User: How does this starting nanobody sit on its target, Replication factor A protein 3 from Komagataella?

Target: MNAIRVDASVLGRFTTSPIKLIGKVVHHDSRTAQVESNGKVTVNLASERDEDLQNGYFYEFVGKVKDDGSVQEFSRTSMGNALDERALKVLVQQVHAHSELFY

Nanobody: QVQLVEYGGGSVQAGGYLRLSCVASGSTSNIFLTGWYRQAPGKERELVASILSSGSAFYADSVKGRFTISRDNAKNTVYLQMNSLKPEDTAVYYCAALWFGGGFRLYWGQGTQVTVSS

Modelled complex:
């Protein structure tokens, strides 16, 4: 039901459920974005780009993990350019430490 | 703005005990998780235990049965009771808090040294 908060380090554990991924876009084109989220993730962008991505900016991607380990985006929300990457790593770690309450 | 201060570190012999306190001040009502991490020389900082505002607790396997995390909401304080201490528990212990309000923030204390001698 709820999307599971992940980063690159745990992505492969959740191939059958929706996920939410916060990360910084490092490169992008019309089809994909390369996202840093405690490791590198390729995000396959939705079929139409209604909003340009900006390198150096953080986004929350909601989507599903594909067989090749990339994420298929369903939606995204801009999170600005000033998020604390160490805080994001800790958040993901703690979500999975308390998994009975957050899954 | 949240400030975290750790108390209770020190030197003890193996088999001994210590109680750490993490006192939070500032905008503490938006803290939803407080955790204890530790960092031994030359190693990465690792999660030891954490507690949600609901009271649900997590423990790393290396400390289960020996350490207990608890909170006193009236004092904005989270405790780590460390029993049956071993030399491998020697580290700087850091309190961390995850805060969520208009944004998302991680706060750290300055750390307190725990030294367990054989």
């Amino acid at each position: 039901m709820n999307a599971i908060r992940v980063d690159a380090s745990v992505l492969g554990r959740f191939t059958t459920s929706p996920i939410k991924l916060i990360g910084k876009v490092v490169h992008h084109d019309s089809r994909t974005a390369q996202v840093e989220s405690n490791g590198k993730v390729t995000v396959n962008l939705a079929s139409e780009r209604d909003e340009d991505l900006q390198n150096g900016y953080f986004y929350e991607f909601v989507g599903k993990v594909k067989d090749d380990g990339s994420v298929q985006e369903f939606s995204r929300t801009s999170m600005g350019n000033a998020l604390d990457e160490r805080a994001l790593k800790v958040l993901v770690q703690q979500v999975h430490a308390h998994s009975e309450l957050f899954y | 703005q949240v400030q975290l201060v750790e108390y209770g570190g020190g030197s003890v012999q193996a088999g001994g005990y210590l109680r750490l306190s993490c006192v939070a001040s500032g905008s503490t009502s938006n803290i939803f998780l407080t955790g204890w991490y530790r960092q031994a020389p030359g190693k990465e900082r690792e999660l030891v235990a954490s507690i949600l505002s609901s009271g649900s607790a997590f423990y790393a396997d290396s400390v289960k049965g020996r350490f207990t995390i608890s909170r006193d909401n009236a004092k904005n304080t989270v405790y780590l009771q460390m029993n049956s201490l071993k030399p491998e528990d020697t580290a700087v212990y850091y309190c961390a808090a995850l805060w969520f309000g208009g944004g998302f923030r991680l706060y750290w204390g300055q750390g307190t040294q725990v030294t367990v001698s054989s």

Advisor: It lies along a mostly helical stretch of the target. The nanobody's CDR3 covers target Ala87, Val90 and Leu91, its framework Tyr37 hydrogen-bonds to Gln93 and Gln94, and its CDR2 meets Ala97, His98, Leu101 and Phe102. Numbering runs sequentially along each chain, without an antibody scheme. All structures and outcomes here are model predictions, untested by experiment.

User: What does F58E do? Nanobody Phe58 rests against target Ala97 and His98.

Advisor: The modelled interaction gets much weaker, and the mutant has no reliable placement. A charged carboxylate is probably a poor substitute for a ring covering these residues.

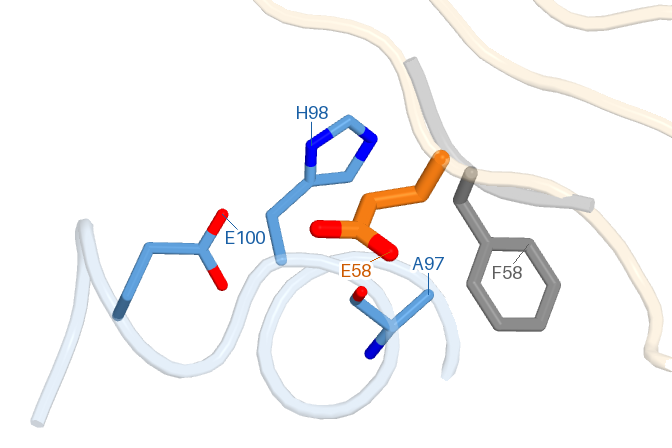
F58E near target Ala97, His98 and Glu100, with the old side chain gray, the new one orange and target residues blue. These views use one predicted model apiece and draw its polar contacts as dashes; only those that persist from model to model count as bonds in the text.

User: What about S54A/F104M? Ser54 grazes target Leu101, while Phe104 contacts Ala87 and Leu91.

Advisor: Together they strengthen the modelled interaction, and this mutant becomes the parent sequence. Ala54 makes no consistent contact, while Met104 keeps both partners and adds target Leu88. Elsewhere, nanobody Ser56 gains a hydrogen bond to His98 and Phe32 reaches Phe102, though Leu52 loses Leu101 and Leu98 trades Gln94 for Ala87. Flexible methionine may fit the helix better, but neither replacement can be credited alone.

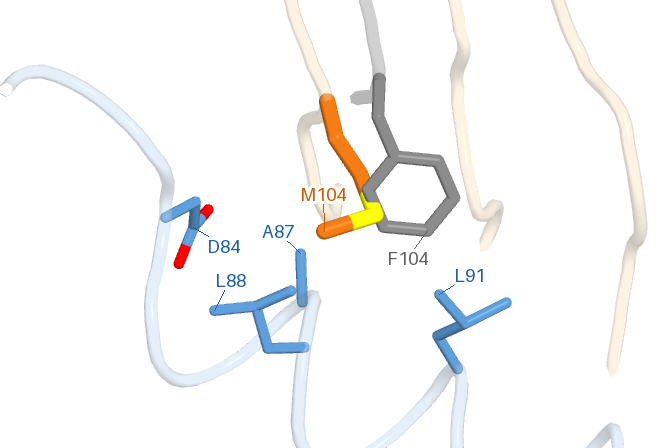
F104M beside target Asp84, Ala87, Leu88 and Leu91.

User: And L98I/R105Y? Nanobody Leu98 sits on target Ala87 and Leu91, and Arg105 brushes Asp84 and Ala87.

Advisor: This pair leaves the modelled interaction far weaker, with no dependable pose. Isoleucine's branch near the backbone may fit badly, or losing a positive charge near Asp84 may matter.

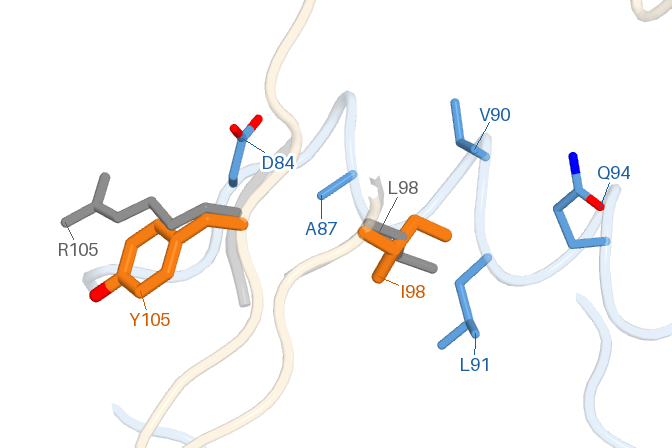
L98I/R105Y with target Asp84, Ala87, Val90, Leu91 and Gln94.

User: What happens with L98V alone, at that same contact with Ala87 and Leu91?

Advisor: The modelled interaction weakens sharply, and no convincing pose emerges. Valine is hydrophobic too, but shorter and branched earlier, so leucine's reach and shape probably matter.

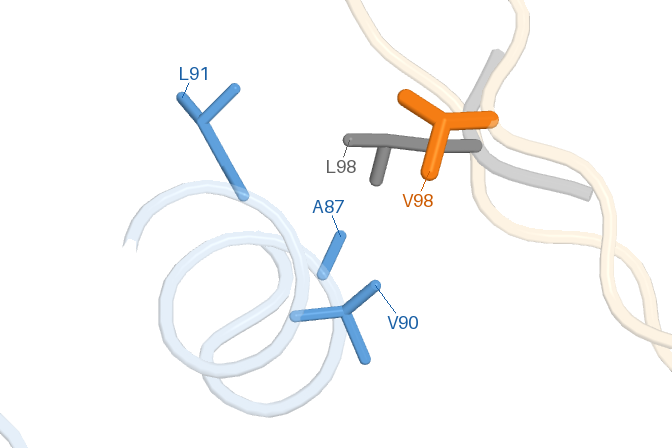
L98V facing target Ala87, Val90 and Leu91.

User: How does S50L/L98M fare? Besides changing Leu98, it replaces Ser50, which hydrogen-bonds to target Gln94 and His98.

Advisor: The result is a much weaker modelled interaction and an uncertain placement. Leucine cannot make serine's side-chain hydrogen bonds, which could be explanation enough, so methionine's own effect is unknown.

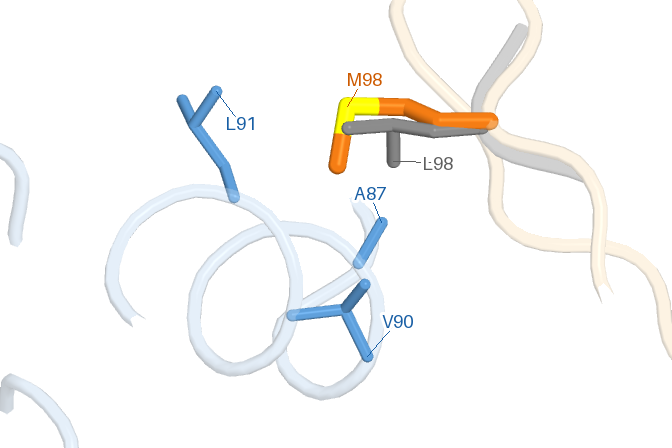
L98M overlaid on the parent's pose, with target Ala87, Val90 and Leu91.

User: Nanobody Ala57 only skims target His98. What does A57L do?

Advisor: The modelled interaction gets stronger, and Leu57 joins the parent sequence. It still hardly reaches His98, so the contacts do not explain the gain.

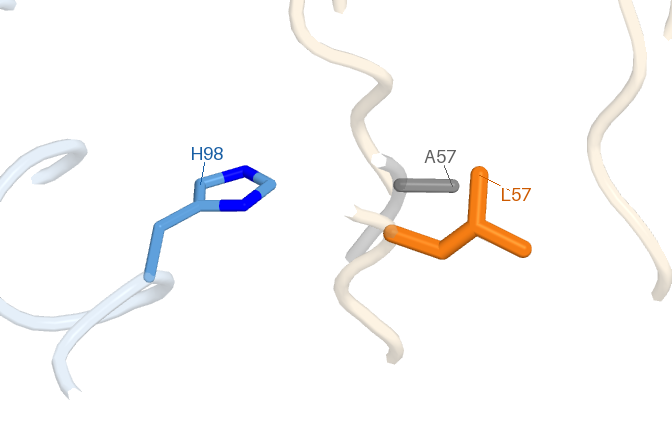
A57L near target His98.

User: And L33V, where CDR1's Leu33 lies against target Gln94?

Advisor: With valine the modelled interaction strengthens, so this replacement is carried forward. Val33 keeps the Gln94 contact, while nanobody Leu47 loses its own. A smaller side chain may ease crowding around that glutamine.

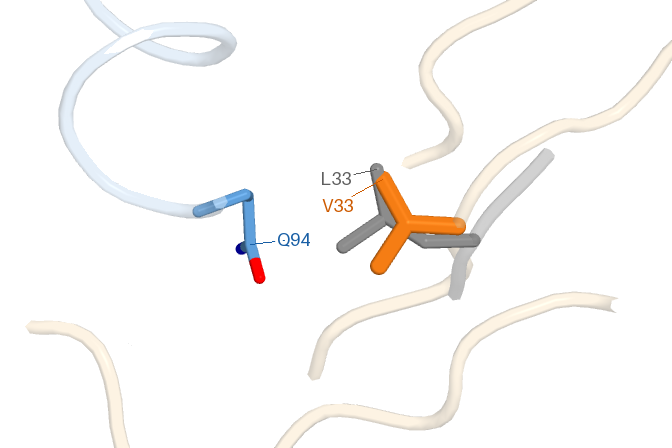
L33V beside target Gln94.

User: What if S50Y replaces the serine bonded to target Gln94 and His98?

Advisor: It greatly weakens the modelled interaction, leaving no trustworthy pose. Tyrosine has a hydroxyl, but carries it on a large ring that probably cannot fit where serine does.

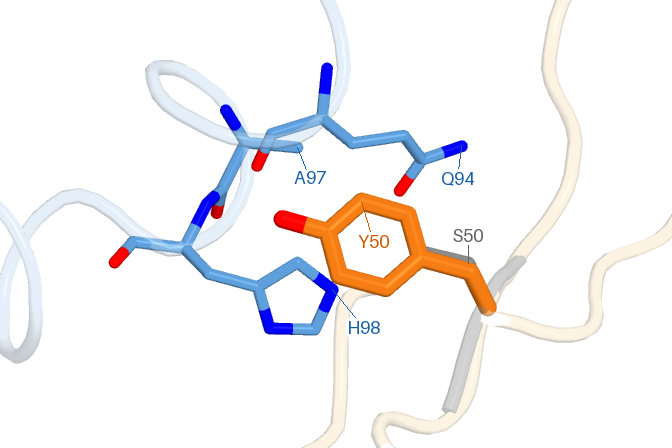
S50Y overlaid on the parent's pose, with target Gln94, Ala97 and His98.

User: How about F58D, at the ring covering target Ala97 and His98?

Advisor: The modelled interaction becomes far weaker. Asp58 still touches both residues, but nanobody Tyr37 loses its hydrogen bond to Gln94. As with glutamate, an acid seems unable to supply the ring's broad, nonpolar surface.

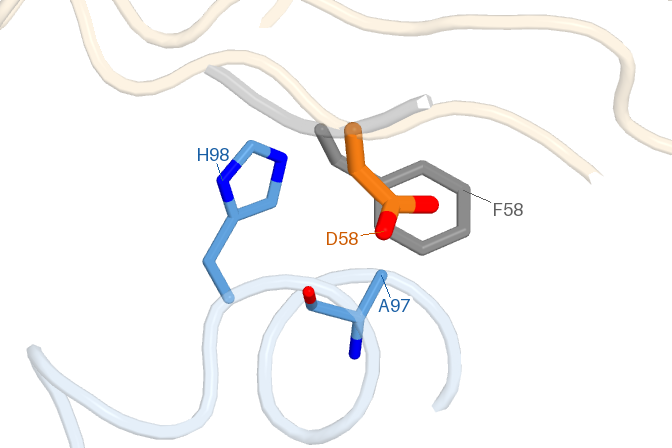
F58D against target Ala97 and His98.

User: What does S50T do to the serine's pairing with Gln94 and His98?

Advisor: A much weaker modelled interaction results, although Thr50 keeps both hydrogen bonds and also presses against Gln94. Its extra methyl may crowd the site, which would fit the results with leucine and tyrosine.

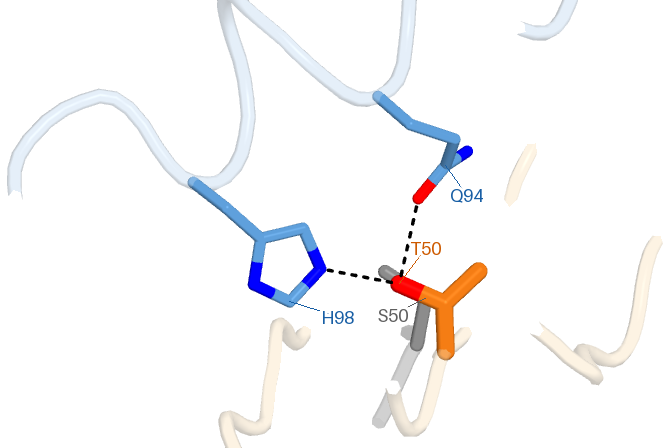
S50T with target Gln94 and His98.

User: And V33L/L52F? Val33 touches target Gln94, and Leu52 touches His98 and Phe102.

Advisor: The modelled interaction gets weaker despite added contacts. Leu33 retains Gln94, and Phe52 adds Leu101 to its partners. Nanobody Leu47 and Leu98 pick up Gln94 and Val90 respectively, while Phe32 shifts from Phe102 to Leu91. Undoing the helpful L33V may account for the decline, leaving Phe52's effect unclear.

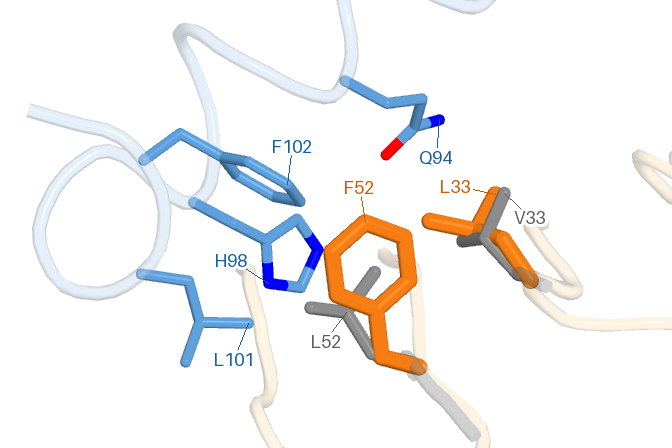
V33L/L52F with target Gln94, His98, Leu101 and Phe102.

User: What comes of F58L, again over Ala97 and His98?

Advisor: Leucine makes the modelled interaction much weaker. It keeps both contacts, and nanobody Met104 gains a backbone hydrogen bond to target Asp84. However, Tyr37 loses its bonds to Gln93 and Gln94, and Leu47 loses Gln93. Hydrophobicity alone seems insufficient: the ring may help seat the neighbouring framework.

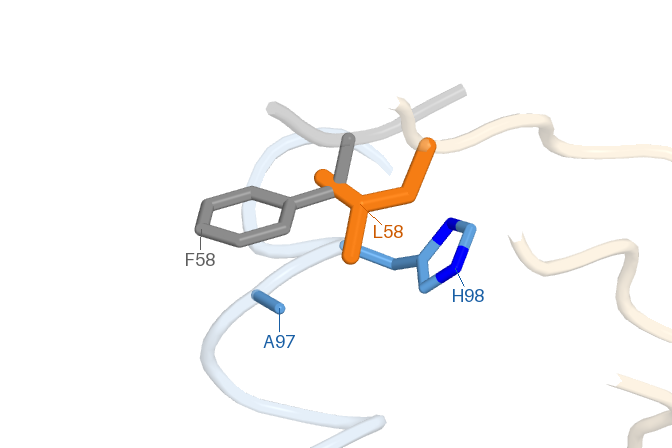
F58L against target Ala97 and His98.

User: Met104 nestles among target Ala87, Leu88 and Leu91. What about M104R?

Advisor: Here the modelled interaction weakens greatly, and the nanobody finds no settled position. Burying a charge against this nonpolar patch is probably costly, even with target Asp84 nearby.

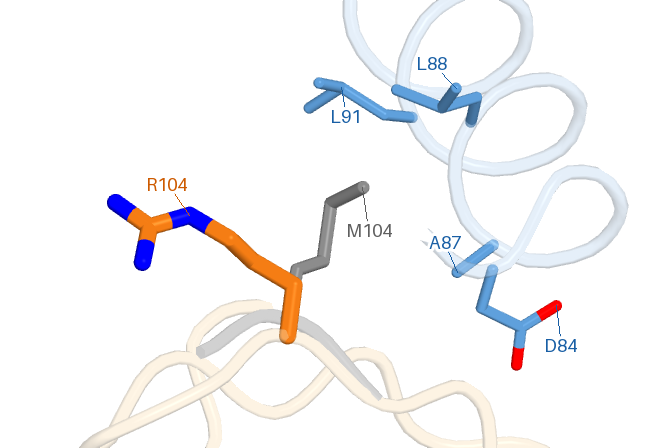
M104R overlaid on the parent's pose, with target Asp84, Ala87, Leu88 and Leu91.

User: And L57I/F58Y? Leu57 grazes target His98, while Phe58 covers it and Ala97.

Advisor: The modelled interaction is essentially unchanged, and the parent sequence stays. Both new residues keep the old contacts. Tyrosine preserves the ring, consistent with an aromatic preference at 58, though the two effects are not separated.

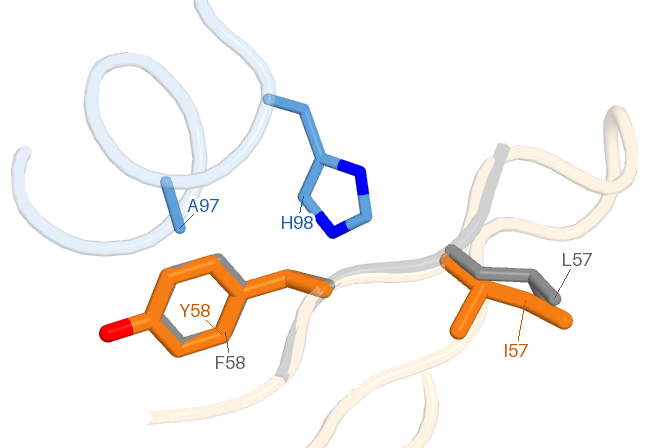
L57I/F58Y near target Ala97 and His98.

User: What does L52T do where Leu52 meets target His98 and Phe102?

Advisor: It leaves the modelled interaction far weaker. Thr52 touches His98 and Leu101 but loses Phe102. A short, polar side chain probably covers this largely hydrophobic patch poorly.

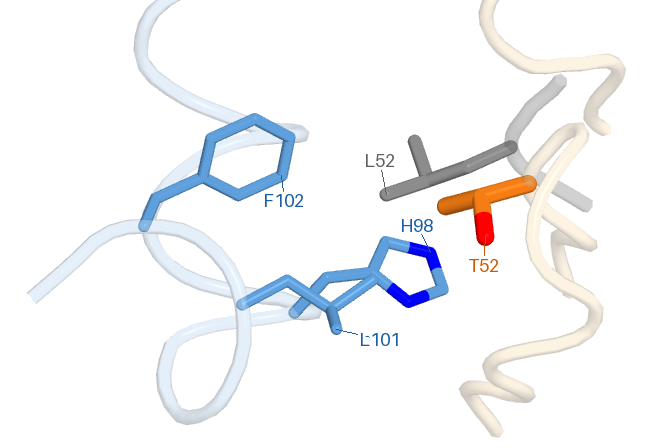
L52T with target His98, Leu101 and Phe102.

User: How does L57Q fare, given Leu57's slight contact with His98?

Advisor: The modelled interaction holds about steady, so Leu57 is retained. Gln57 likewise just brushes His98, suggesting that this peripheral position accepts polar and nonpolar side chains.

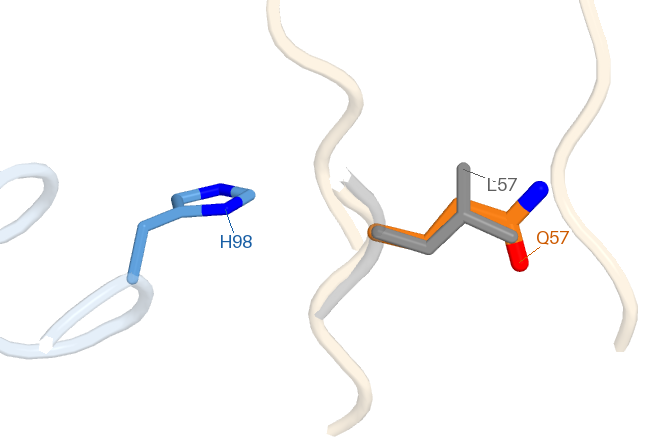
L57Q near target His98.

User: Which design comes out best overall?

Advisor: The one carrying L33V/S54A/A57L/F104M. Its modelled interaction is much stronger than the starting design's, with moderate confidence in the predicted interface.

Final sequence: QVQLVEYGGGSVQAGGYLRLSCVASGSTSNIFVTGWYRQAPGKERELVASILSAGSLFYADSVKGRFTISRDNAKNTVYLQMNSLKPEDTAVYYCAALWFGGGMRLYWGQGTQVTVSS

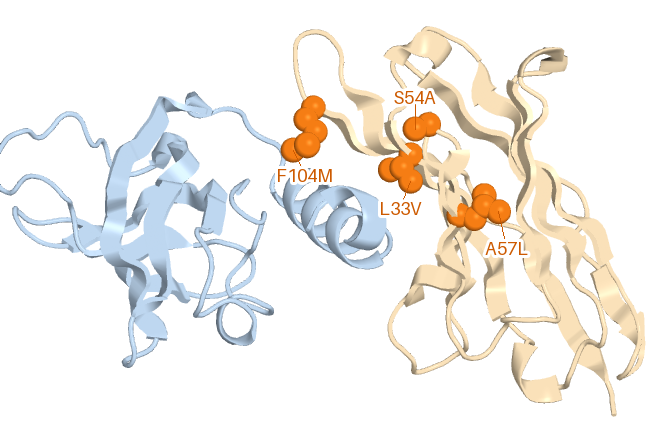
The final complex, with the target pale blue, the nanobody pale orange and side chains differing from the start as orange spheres.

User: So what does this target want from a binder?

Advisor: The predictions favor nonpolar cover at both ends of the site, with hydrogen bonds between. Target Ala87, Leu88 and Leu91 suit nanobody Leu98 and Met104, with Leu106 alongside on Val90. At the other end, they favor hydrophobic Leu52 against His98 and Phe102, and an aromatic ring at 58 over Ala97 and His98.

In the middle, they favor small Ser50 bonding to target Gln94 and His98, compact Val33 beside Gln94, and preserving Tyr37's bonds to Gln93 and Gln94. Position 57 does better with leucine than alanine and tolerates glutamine.

The changes to avoid are anything larger than serine at 50, an acid or leucine at 58, valine at 98, threonine at 52 and arginine at 104.